# Design review: a minibinder against a PucR family regulator

## The starting design and how it sits

The target is a PucR family transcriptional regulator from Streptomyces, possibly a single domain of it, and the binder is a helical miniprotein of 87 residues.

Target sequence: GRLLAALPETRRVLATLAETRLTPLAAHDTAHGTDLLASLRAFLEHNGGWEAAAAALGVHRHTLRSRMERVRGVLGADLDSAHVRAELLMALSAWQEPGDLGSRD

Starting design: SDSRINILQALYYFVLLLAERDPELEAFGQEVAREANRYMREADRYYRENGGTYSPSQLDGIEEFLAEVLERLDRHFARKRRRAARR

Folding the sequences together gives this model.
């Protein structure tokens, strides 16, 4: 997060990863008026812990599970894989929301 | 689980993935794997022994280690970019 602001080459590599891996989900959210990206972030930040992530989002576990199945479908990503989750969490650390022009480096 | 520990685990896997594709990172990846595993084991032991809390000094050490790994990656990526630009 904040540490990456001082590390331009690492941020560049992670931003490319983020664009490659997360753009399909962001496009889906825009097209459908959803925020699956926020649900994915909570899921990954709690290391795939359903109760903790659902609580952080203020939803039931079944709602989060349904959302993660949609995420799996949109990204073609095996969210049960620790390597996939780690890669996505690192990508999220560099992800810049569309229209966030105040976050210039 | 603490966010710094989750980030440490994620960075550990990320560095291993990078090292699979970049032989110059092989030794660094082994170093990161060894140190990250040590930090995670020590934090887990303290957590179990201290009523489900983490040591503040251990968390500070983890944060310093994360910064060091990211800085070394940054220098590595900068060197690769400079070499590519000379071609």
């Amino acid at each position: 997060g904040r540490l990456l602001a001082a590390l331009p080459e690492t941020r560049r590599v992670l931003a490319t990863l983020a664009e490659t891996r997360l753009t399909p989900l962001a496009a889906h959210d825009t097209a459908h008026g959803t925020d699956l990206l926020a649900s994915l972030r909570a899921f990954l930040e709690h290391n795939g812990g359903w109760e903790a992530a659902a609580a952080a989002l203020g939803v039931h576990r079944h709602t989060l599970r349904s959302r993660m199945e949609r995420v799996r479908g949109v990204l073609g990503a095996d969210l049960d894989s620790a390597h996939v989750r780690a890669e996505l969490l690192m990508a999220l650390s560099a992800w810049q929301e569309p229209g966030d022009l105040g976050s210039r480096d | 689980s603490d966010s710094r520990i989750n980030i440490l685990q994620a960075l550990y896997y990320f560095v291993l993935l990078l090292a699979e594709r970049d032989p110059e990172l092989e030794a660094f990846g082994q170093e990161v794997a060894r140190e990250a595993n040590r930090y995670m084991r020590e934090a887990d032991r303290y957590y179990r022994e201290n009523g489900g809390t983490y040591s503040p000094s251990q968390l500070d050490g983890i944060e310093e280690f994360l910064a060091e790994v990211l800085e070394r990656l940054d220098r590595h990526f900068a060197r690769k970019r400079r070499r590519a630009a000379r071609r």

All structures and binding effects described here are computed, and none is measured.

The binder meets the target with helices 1 and 3. On helix 1, A10, L11, Y13 and L17 lie along the target's helical stretch from A82 to M90. Binder F14 touches target L14 and M90, and binder N6 hydrogen bonds to the backbone of target E45.

On helix 3, L70, E71, F77 and A78 cover the target's L3, L7, E9, T10 and V13. Binder D74 hydrogen bonds to target E9 and T10, and binder R81 forms a salt bridge with target E9. Each step makes replacements in the incumbent, meaning the best binder so far, and is compared with it.

## The ends of the contact surface

Step 1 combines L17I and E71K. Binder L17 rests against target H83, and binder E71 against target L7. The variant underperforms by a wide margin in silico and is dropped. It has no reliably modelled position on the target, so its contacts cannot be read. Either isoleucine's branching close to the helix backbone or the charge reversal could be responsible.

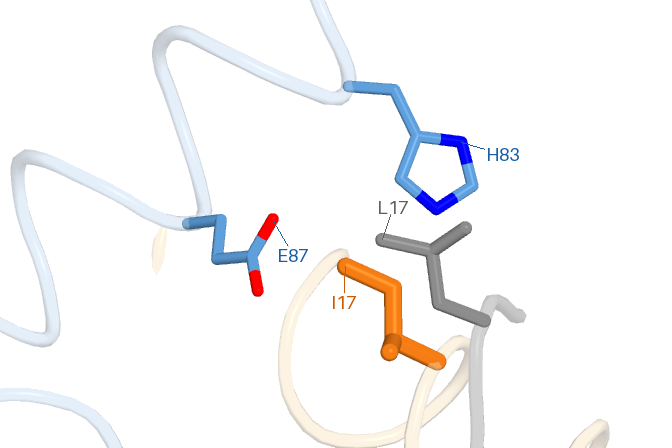
L17I beside target H83 and E87, with the old side chain in gray, the new one in orange and target residues in blue. Each close-up shows one of several predicted models, with close polar atoms joined by dashes; the discussion ignores those that don't recur across predictions.

Step 2 makes N6V, S57A and E71A. In the incumbent, N6 bonds to the backbone of target E45, S57 has no lasting target contact, and E71 touches target L7. This set underperforms in silico, and the starting design stays. V6 meets target N47 but has no side-chain group for a hydrogen bond, while A71 only grazes target L7. Binder L70 picks up target L7 and loses its backbone bond to target T10. The missing hydrogen bonds are a plausible cost, though no replacement is isolated.

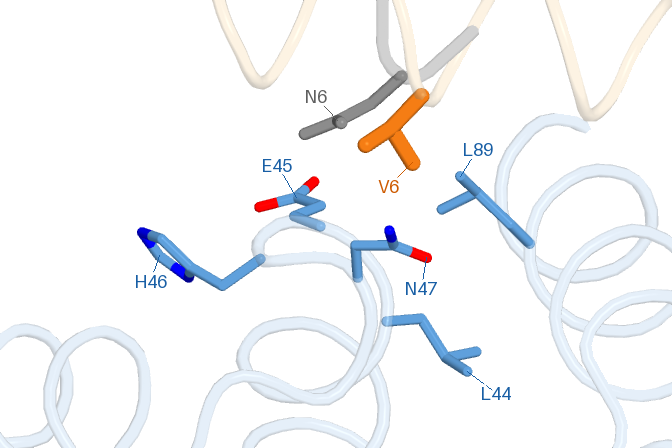
N6V with target L44, E45, H46, N47 and L89.

Step 3 is R81K alone. The arginine pairs with target E9 and lies against the similarly charged target R12. In silico the variant is about level with the incumbent and is not adopted. Lysine keeps the salt bridge and stays near R12 without packing against it, which suggests that this packing adds little.

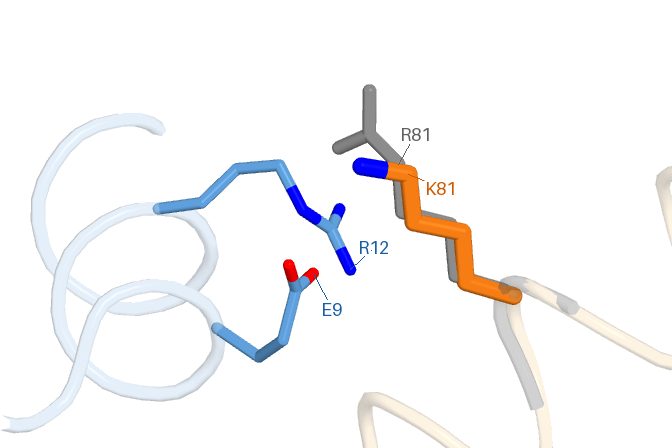
R81K next to target E9 and R12.

Step 4 pairs L17V with R81K, changing the binder's contact with target H83 and its salt bridge to target E9. The pair underperforms heavily in silico and is discarded. No dependable complex emerges. Since R81K alone makes little difference, valine is the likely cause. Like isoleucine, it branches at the beta carbon, which may suit this helical site poorly.

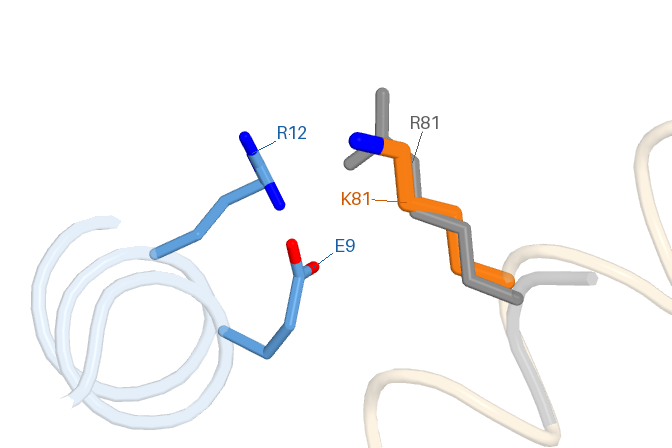
R81K, one of this step's replacements, with target E9 and R12.

## Helix 1 against target E45 and M90

Step 5 introduces S3I and F14W. Binder S3 makes no consistent contact, while F14 sits against target L14 and M90. The variant outperforms the starting design in silico and becomes the incumbent. I3 now lies against target E45, and W14 keeps the phenylalanine's partners while reaching target V13. The larger ring probably covers this hydrophobic patch more fully, but either replacement could supply the gain.

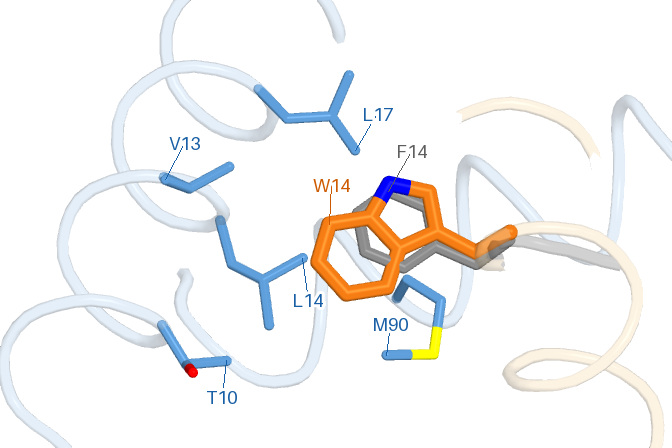
F14W among target T10, V13, L14, L17 and M90.

Step 6 tests L11F, at a leucine that touches target M90. It underperforms in silico, so leucine remains. F11 still meets M90 and binder L70 gains target L7, but binder A10 loses the contact with M90 that it has in the incumbent. The rigid ring may shift the neighboring packing without finding a new partner of its own.

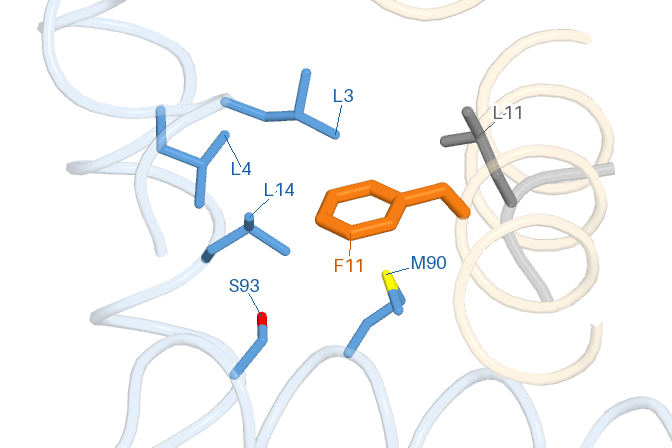
L11F with target L3, L4, L14, M90 and S93.

Step 7 makes I7Y, where the isoleucine has no stable contact with the target. In silico the tyrosine variant outperforms the incumbent, and Y7 is carried forward with I3 and W14. Y7 lies against target E45 and L89 and hydrogen bonds to E45. A long aromatic side chain with a polar tip appears well matched to a surface where a carboxylate adjoins a leucine.

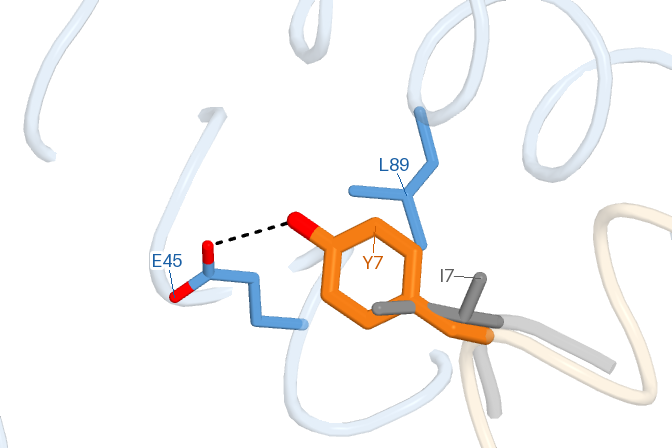
I7Y alongside target E45 and L89.

## The center of the interface

Step 8 brings L70M, F77N and A78L to helix 3. Binder L70 touches target L3 and bonds through its backbone to target T10, F77 covers target E9, T10 and V13, and A78 meets target E9. The combination underperforms severely in silico and is set aside, with its placement on the target uncertain. Trading an aromatic ring for a small polar group that favors helices less could be costly, but the other replacements may also contribute.

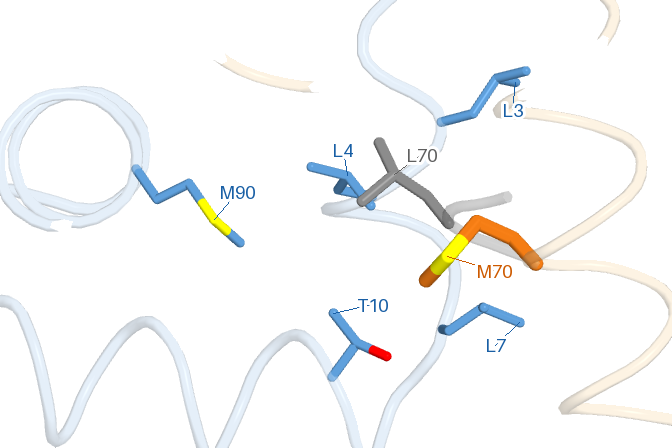
L70M with target L3, L4, L7, T10 and M90.

Step 9 combines A67I, L70T and D74S. Binder A67 and L70 both touch target L3. Binder D74 lies against target L7 and E9, and hydrogen bonds to the backbone of E9 and T10 and to the T10 side chain. In silico this variant greatly underperforms the incumbent, which stands. No trustworthy bound arrangement is predicted. Serine is probably too short to reproduce the aspartate's bonds, and the added beta-branched residues may also strain helix 3.

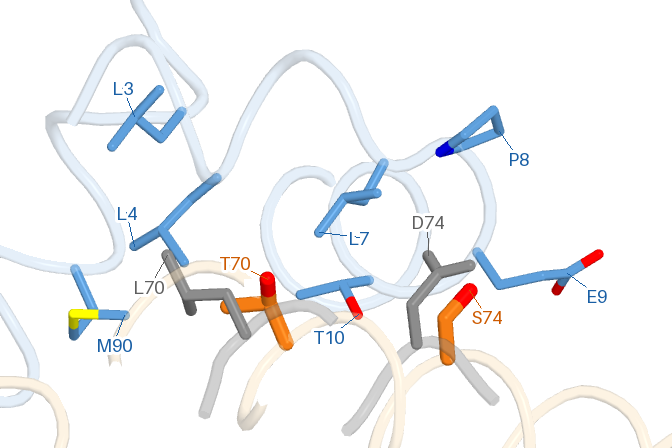
D74S and L70T near target L3, L7, P8, E9, T10 and M90.

Step 10 is W14L, at the tryptophan spanning target V13, L14 and M90. Leucine underperforms by a large margin in silico, and W14 is retained. The smaller side chain reaches only target M90. Binder L11 also loses target M90, and binder Y13 loses target H83. Together with the phenylalanine and tryptophan designs, this suggests that a large ring here helps seat the surrounding part of helix 1.

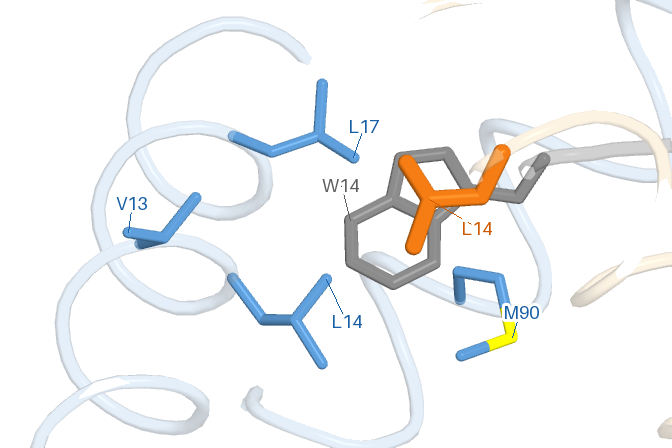
W14L facing target V13, L14, L17 and M90.

Step 11 makes D74K alone, at the aspartate bonded to target E9 and T10. The variant underperforms sharply in silico and is not kept. It yields no reliable complex, so the explanation rests on the incumbent. Target E9 and T10 lie in the first turn of a helix, where exposed backbone NH groups favor an acceptor such as a carboxylate. Lysine cannot accept those bonds and probably leaves the helix end uncapped.

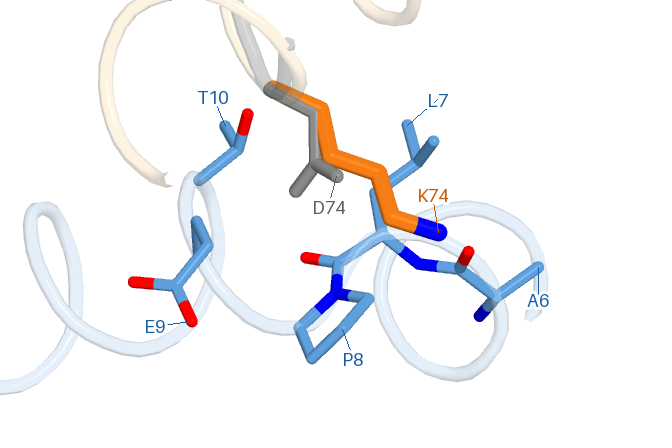
D74K, overlaid on the earlier design's pose, with target A6, L7, P8, E9 and T10.

Step 12 joins A10L with F77L. Binder A10 sits against target A86 and L89, and F77 against target E9, T10 and V13. Together they strongly underperform in silico, and neither is kept. The predicted docking is too uncertain to interpret. Crowding at binder position 10 and loss of the ring at 77 are both possible causes.

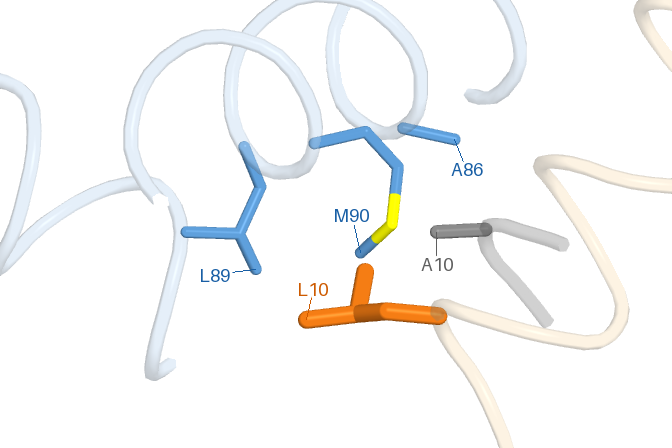
A10L opposite target A86, L89 and M90.

Step 13 takes F77L by itself, again changing the ring over target E9, T10 and V13. It roughly matches the incumbent in silico, and F77 stays. Leucine keeps E9 and V13 while giving up T10, so a smaller hydrophobic residue seems sufficient. This points to A10L as the main problem in step 12, probably because leucine does not fit where the two helices approach closely.

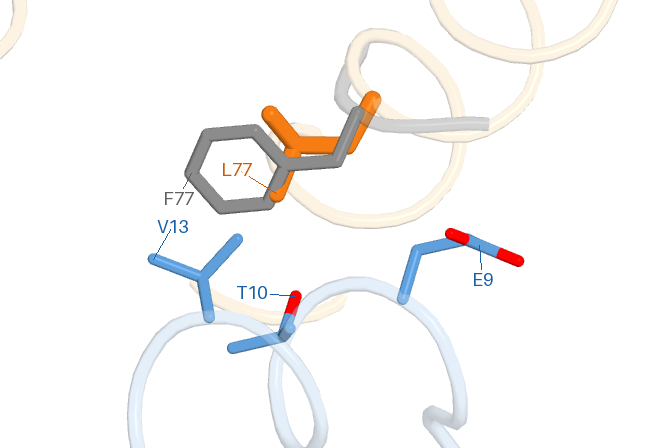
F77L beside target E9, T10 and V13.

Step 14 makes N6Q and L70F. Binder N6 bonds to the backbone of target E45 and touches target N47, while L70 contacts target L3 and T10. In silico the pair falls far behind the incumbent and is rejected. Q6 keeps N47 but loses the backbone bond. F70 adds packing with target T10 and M90, and binder Y7 reaches target S93. However, binder L11 loses M90, and binder Q9 loses a hydrogen bond to N47. The new packing may come at the expense of existing contacts, although the two replacements cannot be judged separately.

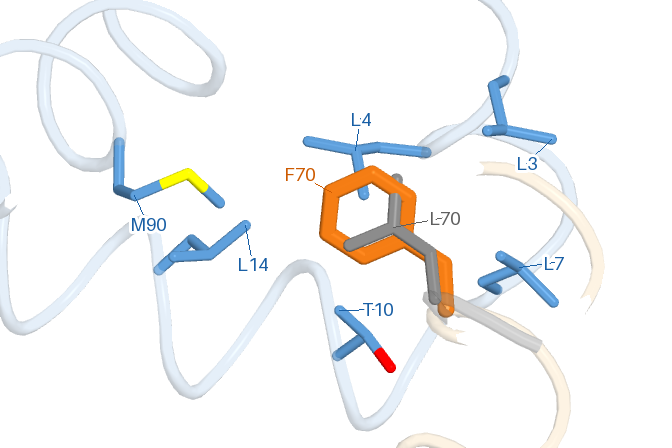
L70F among target L3, L4, L7, T10, L14 and M90.

## Along target H83 to M90 and L7 to R12

Step 15 combines L17M, L66M and R81K. Binder L17 touches target H83, L66 has no persistent target contact, and R81 pairs with target E9 beside R12. This variant outperforms the incumbent in silico, and all three replacements are carried forward. M17 still meets H83, M66 gains no steady partner, and K81 keeps the salt bridge, so the contacts do not explain the gain. Flexible, unbranched methionine may suit position 17 where isoleucine and valine seem not to, but its share is unknown.

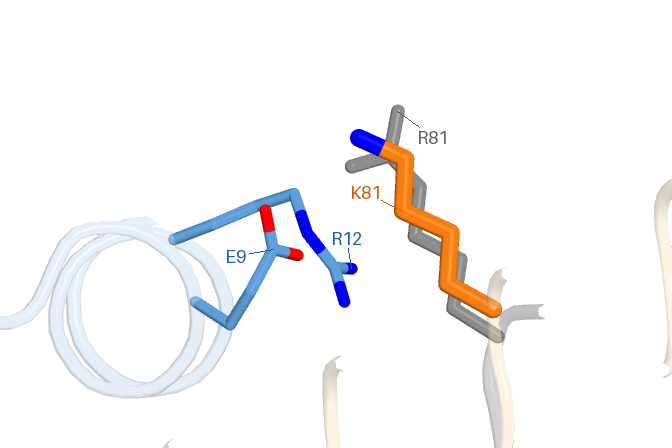
The R81K replacement with target E9 and R12.

Step 16 tests A10E, at an alanine now touching target A86, L89 and M90. Glutamate underperforms drastically in silico, leaving alanine in place. E10 retains A86 and L89 but loses M90. It probably puts both bulk and charge into a tight, nonpolar site, consistent with the apparent intolerance of leucine there.

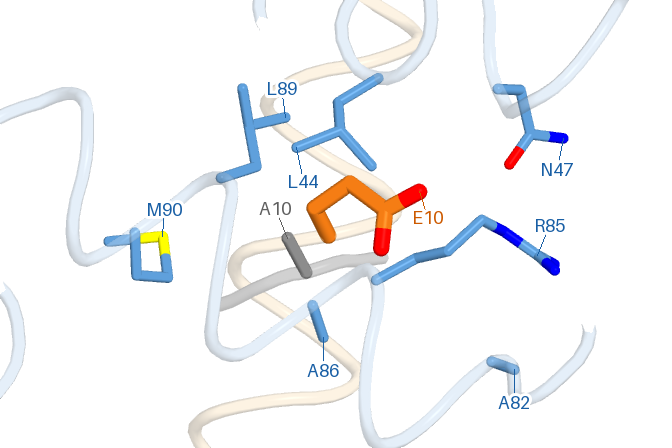
A10E with target N47, R85, A86, L89 and M90 among its neighbors.

Step 17 makes E71R, reversing the charge of a residue that lies against target L7. In silico it neither outperforms nor underperforms to any clear degree, and E71 remains. Arginine makes the same contact, so charge seems to matter little here. That makes L17I a likelier cause than E71K of the result in step 1.

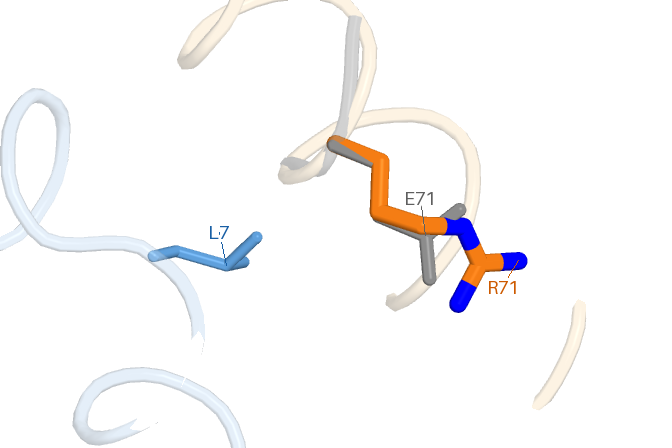
E71R next to target L7.

## The whole interface

The best design is the one from step 15, carrying S3I, I7Y, F14W, L17M, L66M and R81K. It far outperforms the starting design in silico, and its interface is predicted with confidence.

Final design: SDIRINYLQALYYWVLMLAERDPELEAFGQEVAREANRYMREADRYYRENGGTYSPSQLDGIEEFMAEVLERLDRHFARKKRRAARR

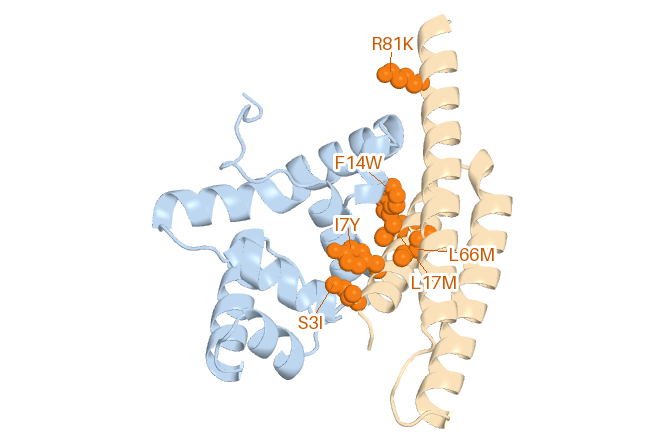
The final complex, with the target in pale blue, the binder in pale orange and side chains that differ from the start as orange spheres.

On binder helix 1, the predictions favor a large aromatic residue at position 14, against target V13, L14 and M90, and tyrosine at 7, against target E45 and L89. Binder position 10 is best kept small, and leucine is preferred to phenylalanine at 11. Evidence from combined replacements also supports asparagine at 6 for its bond to the target backbone, and methionine or leucine at 17 against target H83. Binder I3 and M66 are never tested alone, and Y13 is never varied.

On helix 3, the predictions favor aspartate at 74 to cap the target helix at E9 and T10. Leucine is the safest choice at binder position 70, although every alternative comes with other replacements. There is more freedom elsewhere in the binder, with phenylalanine or leucine at 77, glutamate or arginine at 71, and arginine or lysine at 81. The changes to avoid, for predicted binding, are bulk or charge at 10, loss of the ring at 14, beta branching at 17 and removal of the carboxylate at 74.